A serine sat at the centre of this binding site, just ahead of the Cys-Pro-Pro-Cys motif in disulfide bond formation protein A from Bacillus phage SPbeta. Our binder was a nanobody. The structures and binding changes I'll describe all came from a computer model judging predicted interfaces, with nothing measured.

The target sequence: SEKPFYNDINLTQYQKEVDSKKPKFIYVYETSCPPCQEIKPELNEVIKKEKLKVQALNIEEKENYNTEFLDKYNLNKTPTILYYKDGKEKDRLEGYRSASQIEKFFDKNGDR

The starting nanobody: EVQLVESGGGLVQAGGSLRLSCVASGITIDDDWQAWYRQPPGNERDWVATIEDDRTYYADSVKGRFTVSRDNAKNTLYLQMNSLEPEDTATYYCWDRDNHIWGQGTLVTVSS

I'll number each chain sequentially, without an antibody scheme. That serine, the target's Ser32, lay in a loop with Glu30, Thr31 and Cys33, and the binder surrounded it with Trp33, Tyr37, Trp47 and Thr50. The binder's CDR2 loop covered the target's Pro34, in the adjoining helix, while CDR3 reached Glu30, Glu60 and Tyr65.

A script chose the substitutions, all in the binder. Each mutant was built on the baseline, the best design up to then, and compared with it.

## Mutant 1

Trp95Met and Arg97Asn changed CDR3, where the tryptophan had rested on target Glu60 and the arginine had formed a salt bridge with Glu30 and a hydrogen bond to the Asn76 backbone. In the model, the pair left the binder far worse at binding. No reliable pose emerged, and either loss could have been responsible.

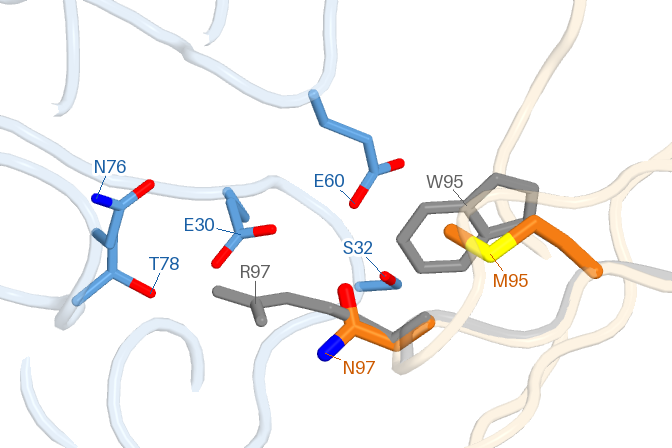
Trp95Met and Arg97Asn laid onto the baseline's pose near Glu30, Glu60 and Asn76, with old side chains gray, new ones orange and target residues blue. Throughout, dashed lines are the polar contacts of just the one model drawn; a bond that most other predictions lack is treated as absent in the text.

## Mutant 2

Arg55Tyr replaced a CDR2 arginine that only grazed target Glu38. Grafting it onto the baseline loosened the predicted grip. The tyrosine found no lasting partner, binder Tyr57 lost Glu38, and a hydrogen bond to the target's Ser32 backbone passed from Trp33 to Tyr37. Perhaps the positive charge had helped near that glutamate.

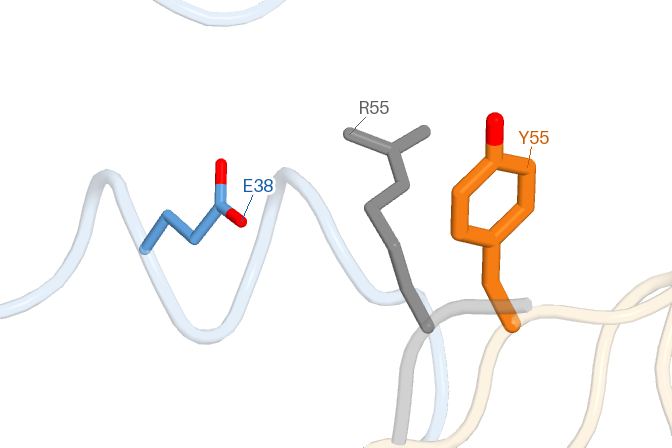
Arg55Tyr with target Glu38.

## Mutant 3

Thr50Val altered a CDR2 residue that hydrogen-bonded to the target's Ser32 backbone and leaned on Pro34. Predicted affinity fell steeply, and the binder could not be placed with confidence. Valine has nearly threonine's shape but no hydroxyl, so that hydrogen bond probably anchored the interface.

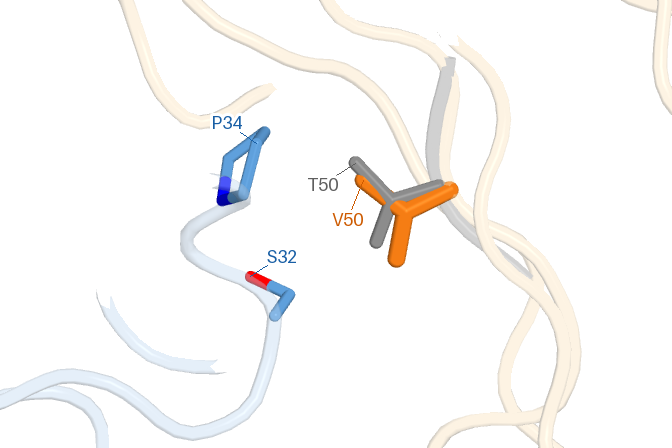
Thr50Val on the baseline's pose, beside target Ser32 and Pro34.

## Mutant 4

Thr50Asp changed the same threonine, while His100Tyr replaced a CDR3 histidine lying against target Tyr65. Together they appeared to make a much poorer binder in the model, with no dependable pose. Aspartate cannot normally donate a hydrogen bond as threonine does, though the tyrosine may also have contributed.

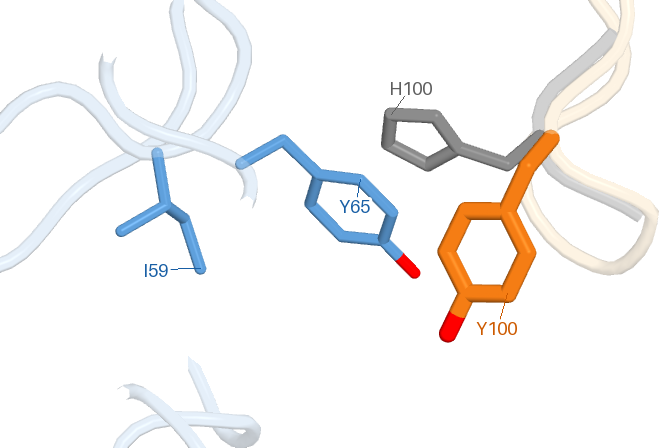
His100Tyr on the baseline's pose, near target Ile59 and Tyr65.

## Mutant 5

Trp33Asn removed a CDR1 ring that covered target Glu30, Ser32, Cys33 and Pro34 and hydrogen-bonded to Ser32. Arg97His replaced Glu30's salt-bridge partner. The computed grip loosened drastically, and no convincing complex formed. Both replacements were shorter, and plausibly left that target loop poorly covered.

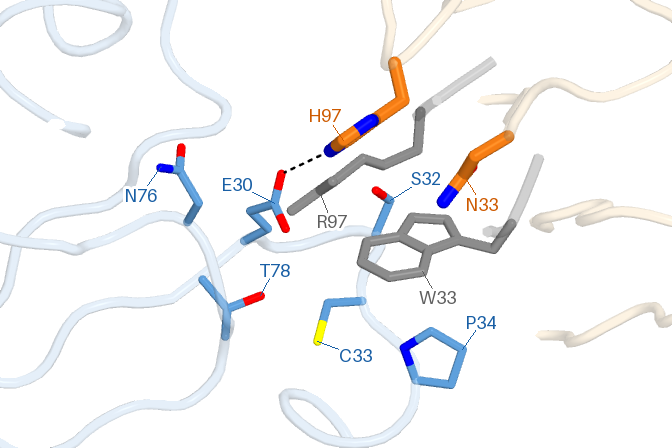
Trp33Asn and Arg97His around target Glu30, Ser32, Cys33 and Pro34.

## Mutant 6

His100Arg returned to the histidine touching target Tyr65. Predicted affinity improved, and this became the baseline. The arginine kept Tyr65 while adding a salt bridge to Glu30 and a hydrogen bond to the Ile59 backbone. Its length and charge apparently suited this acidic patch.

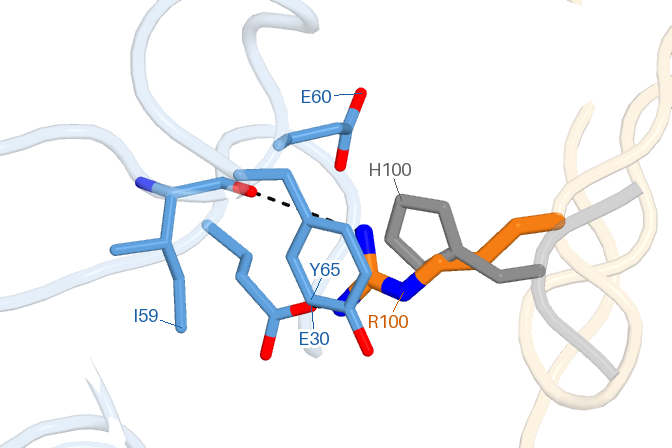
His100Arg among target Glu30, Ile59, Glu60 and Tyr65.

## Mutant 7

Thr50Ile and Tyr57Phe changed two CDR2 residues flanking target Pro34, the threonine also bonding to Ser32. Modelled binding became far worse, without a trustworthy pose. Both hydroxyls were gone, although the valine result suggested that losing the threonine's could have been enough.

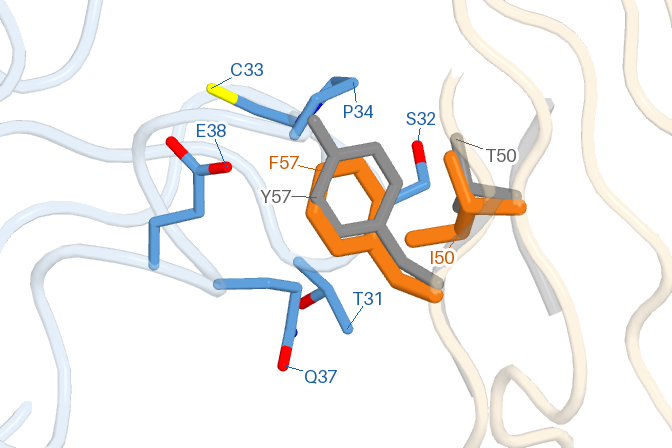
Thr50Ile and Tyr57Phe on the baseline's pose, near target Ser32, Pro34 and Glu38.

## Mutant 8

Glu52Leu replaced a CDR2 glutamate resting on target Pro34, and Thr56Gly trimmed a residue with no regular target contact. Adding them tightened the predicted grip, so both joined Arg100 in the baseline. Leucine still lay on Pro34, glycine made no steady contact, and binder Trp33 lost its bond to the Ser32 backbone. A hydrophobic side chain may suit proline's ring better than a charged one, or glycine may have relaxed the loop; neither was tested alone.

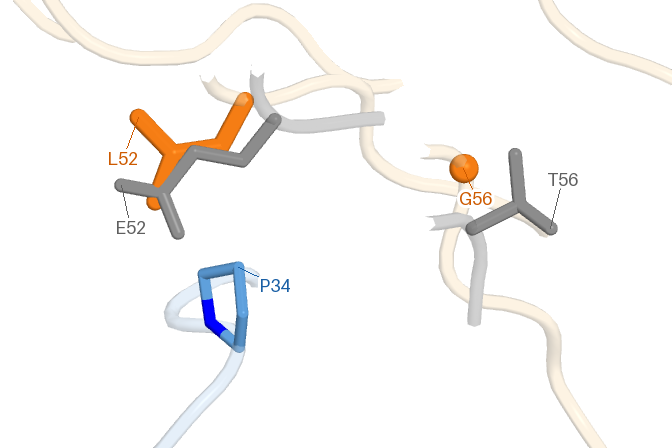
Glu52Leu and Thr56Gly with target Pro34.

## Mutant 9

Trp33Met and Tyr57Asn removed two aromatic rings from around target Pro34, including the one bonded to Ser32. Computed affinity declined sharply. Asparagine still touched Pro34, but methionine kept only Ser32 and Cys33, without the hydrogen bond, and binder Trp47 lost Thr31. The thinner coverage was a likely cause.

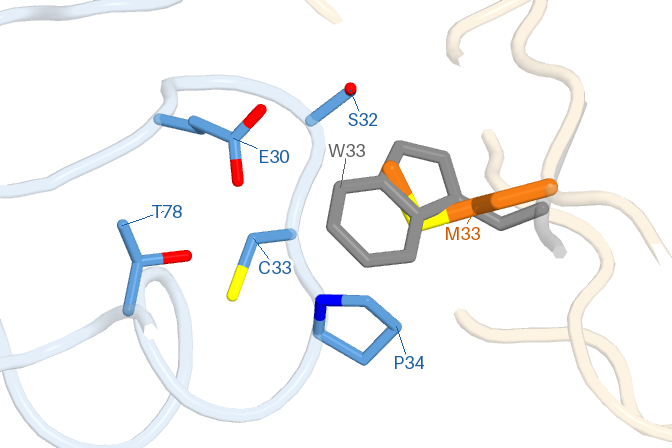
Trp33Met beside target Glu30, Ser32, Cys33 and Pro34.

## Mutant 10

Arg100Ser shortened the side chain linking target Glu30, Ile59 and Tyr65. In the model, this left a far weaker binder. Serine retained only Tyr65, although binder Arg97 regained its bond to the Asn76 backbone. Touching Tyr65 was apparently no substitute for arginine's polar contacts.

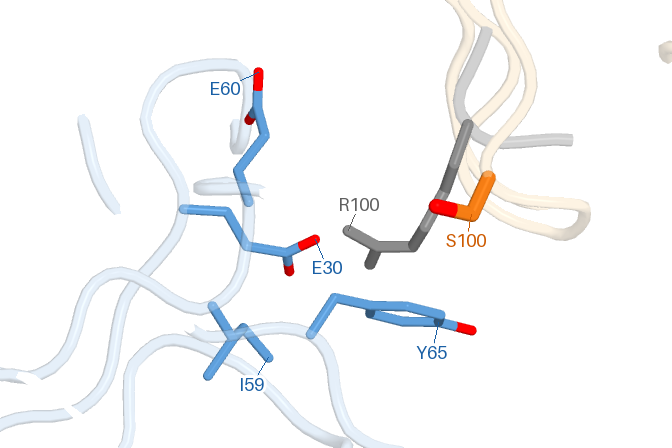
Arg100Ser with target Glu30, Ile59 and Tyr65.

## Mutant 11

Trp33His and Arg100Val changed the ring over the target's Ser32 loop and the arginine reaching Glu30 and Ile59. The predicted hold slackened greatly. Histidine hydrogen-bonded to Ser32 and touched Cys33 but missed Glu30 and Pro34, while valine kept only Tyr65. Bonding to Ser32 seemingly could not offset the combined losses.

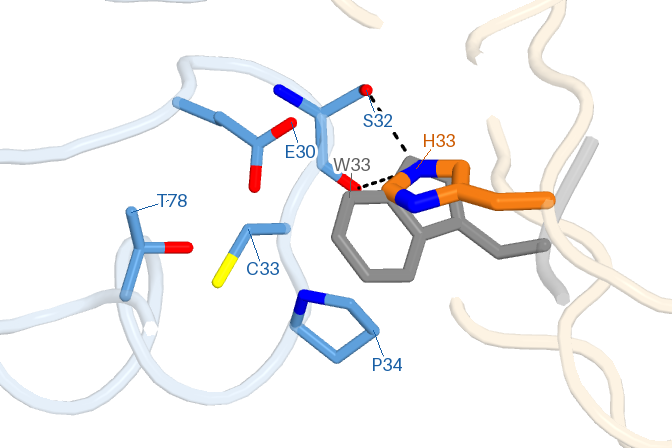
Trp33His near target Glu30, Ser32, Cys33 and Pro34.

## Mutant 12

Arg97Thr replaced the binder's other arginine paired with target Glu30. Expected affinity dropped below the baseline's. Threonine scarcely reached Glu30, and binder Arg100 also lost its salt bridge, bonding to the target's Glu60 backbone instead. Arg97 may therefore have helped position its fellow arginine.

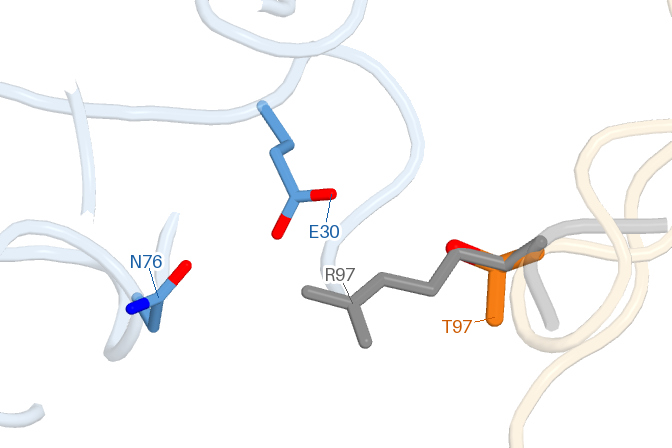
Arg97Thr with target Glu30 and Asn76.

## Mutant 13

Ala35Thr enlarged a CDR1 residue just brushing target Ser32, and Arg100Trp replaced the link to Glu30, Ile59 and Tyr65. Modelled binding was much worse. Tryptophan lay against target Glu60 and Tyr65 without arginine's polar bonds. Threonine pressed on Ser32, while binder Trp33 lost its hydrogen bond there. Lost charge and crowding were both plausible causes.

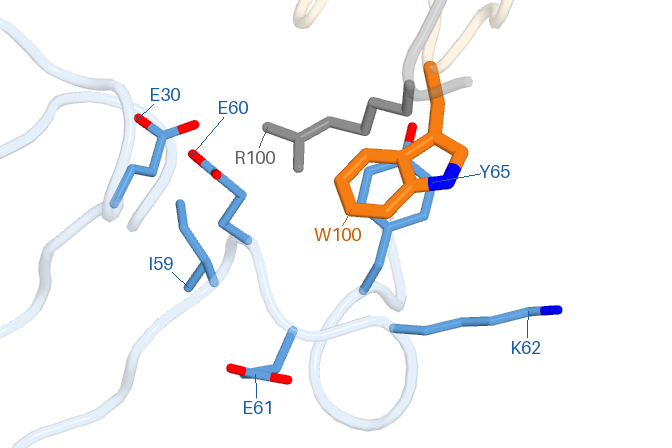
Arg100Trp among target Glu30, Ile59, Glu60 and Tyr65.

## Mutant 14

Thr50Asp and Tyr57Val altered the hydroxyl bonded to target Ser32 and a ring resting on Pro34. Grafting them in severely weakened the predicted grip and left the pose uncertain. That matched the earlier changes to Thr50, though valine's share could not be separated.

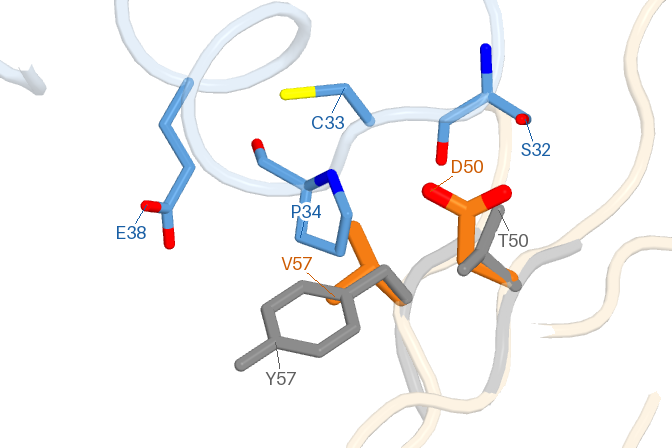
Thr50Asp and Tyr57Val on the baseline's pose, near target Ser32 and Pro34.

## Mutant 15

Asp98Ala removed a CDR3 charge that had no consistent contact with the target. Predicted affinity stayed about level, and the baseline kept its aspartate. Alanine found no partner either, suggesting that this side chain mattered little to the interface.

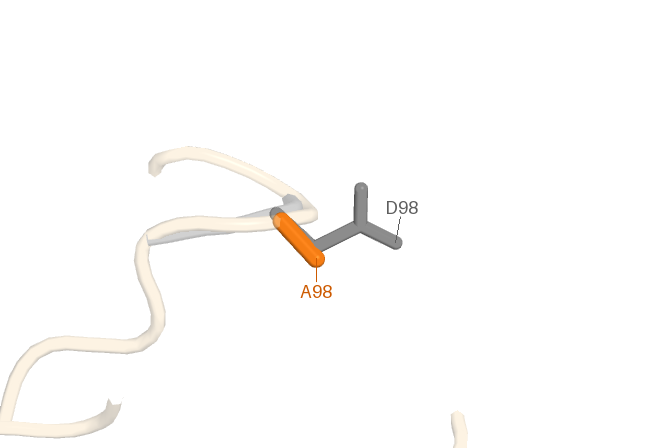
Asp98Ala, with no target residue close enough to draw.

## Mutant 16

Tyr57Ala cut back a ring on target Pro34, and Arg97Lys changed a partner of Glu30. In the model, the binder bound less well. Alanine still touched Pro34 and lysine kept the salt bridge, but binder Arg100 traded Glu30 for the target's Glu60 backbone. That shift, also seen with Arg97Thr, hinted that charge alone was insufficient, although the missing ring could have mattered too.

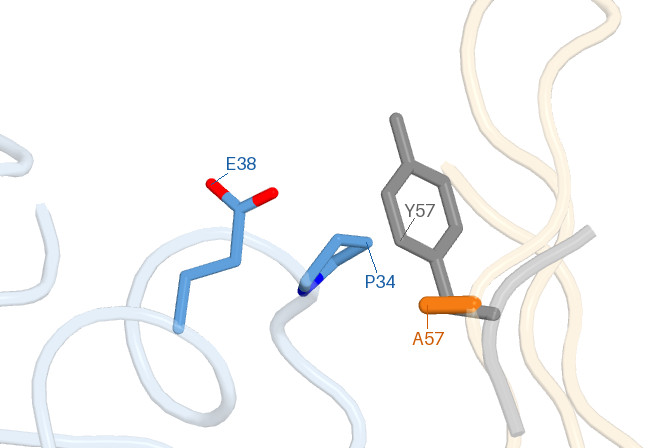
Tyr57Ala beside target Pro34 and Glu38.

## Mutant 17

Ala35Phe and Thr50Ala changed two neighbours of target Ser32, one barely in contact and the other bonded to its backbone. The computed grip became far looser, and no credible pose remained. Added bulk, the missing hydroxyl or both could have displaced the target loop.

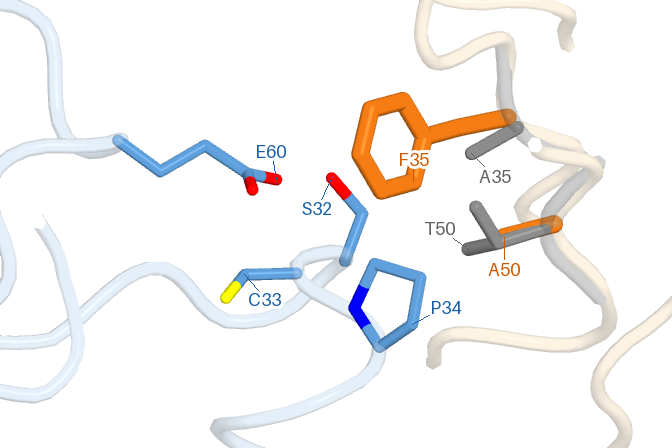
Ala35Phe and Thr50Ala on the baseline's pose, around target Ser32 and Pro34.

## Mutant 18

Trp33Tyr and Arg97His replaced the ring bonded to target Ser32 and an arginine paired with Glu30. Predicted affinity declined. Tyrosine covered Ser32, Cys33 and Pro34 but lost Glu30 and the hydrogen bond, while histidine offered Glu30 a hydrogen bond in place of the salt bridge. Either change could have been costly.

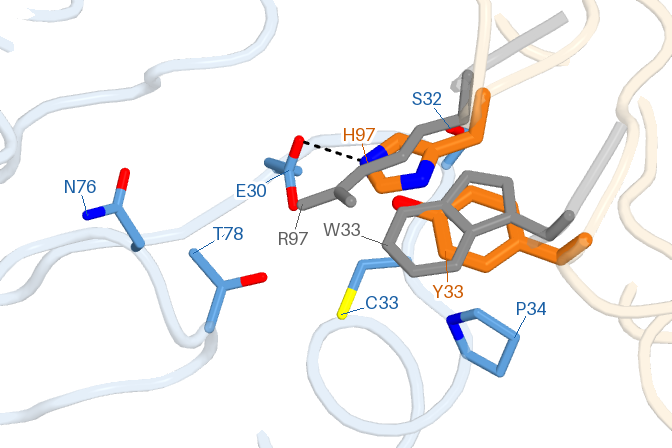
Trp33Tyr and Arg97His near target Glu30, Ser32, Cys33 and Pro34.

## Mutant 19

Trp33Tyr, by itself, changed the ring spanning target Glu30, Ser32, Cys33 and Pro34. Modelled binding was worse than the baseline's. Tyrosine again missed Glu30 and the bond to Ser32, suggesting that tryptophan supplied both breadth and a well-placed hydrogen-bond donor.

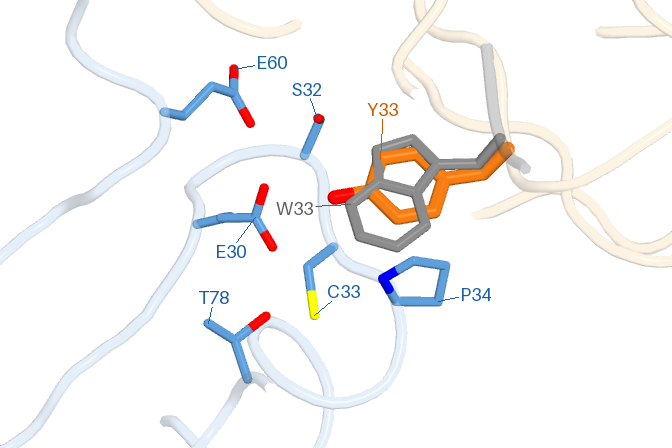
Trp33Tyr with target Glu30, Ser32, Cys33 and Pro34.

## What this target wanted

The best design was mutant 8, carrying His100Arg, Glu52Leu and Thr56Gly. It was predicted to bind far better than the starting nanobody, and its interface was modelled with confidence.

Its sequence: EVQLVESGGGLVQAGGSLRLSCVASGITIDDDWQAWYRQPPGNERDWVATILDDRGYYADSVKGRFTVSRDNAKNTLYLQMNSLEPEDTATYYCWDRDNRIWGQGTLVTVSS

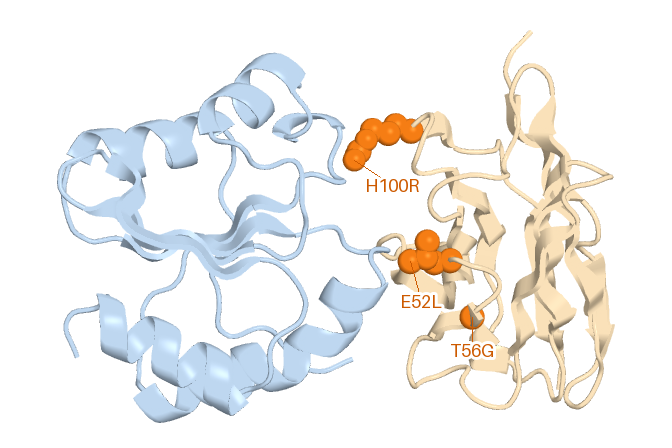
The final complex, with the target pale blue, the binder pale orange and side chains that differ from the start shown as orange spheres.

Around the target's Ser32 loop, the predictions favored a broad, hydrogen-bonding tryptophan at binder position 33 and threonine's small hydroxyl-bearing side chain at 50. Against target Glu30, they favored long, positive arginines at both 97 and 100. Binder Leu52 and Tyr57 gave target Pro34 nonpolar cover, though neither position was tested alone. Binder Tyr37, Trp47 and Trp95 completed the interface at target Thr31, Ser32, Gln37 and Glu60, but the first two were never varied and the third only in a pair.

The predictions argued against replacing Thr50, shrinking Trp33, removing either of those arginines or putting tyrosine at 55. More tentatively, they discouraged bulk at binder position 35, right beside the target's central serine.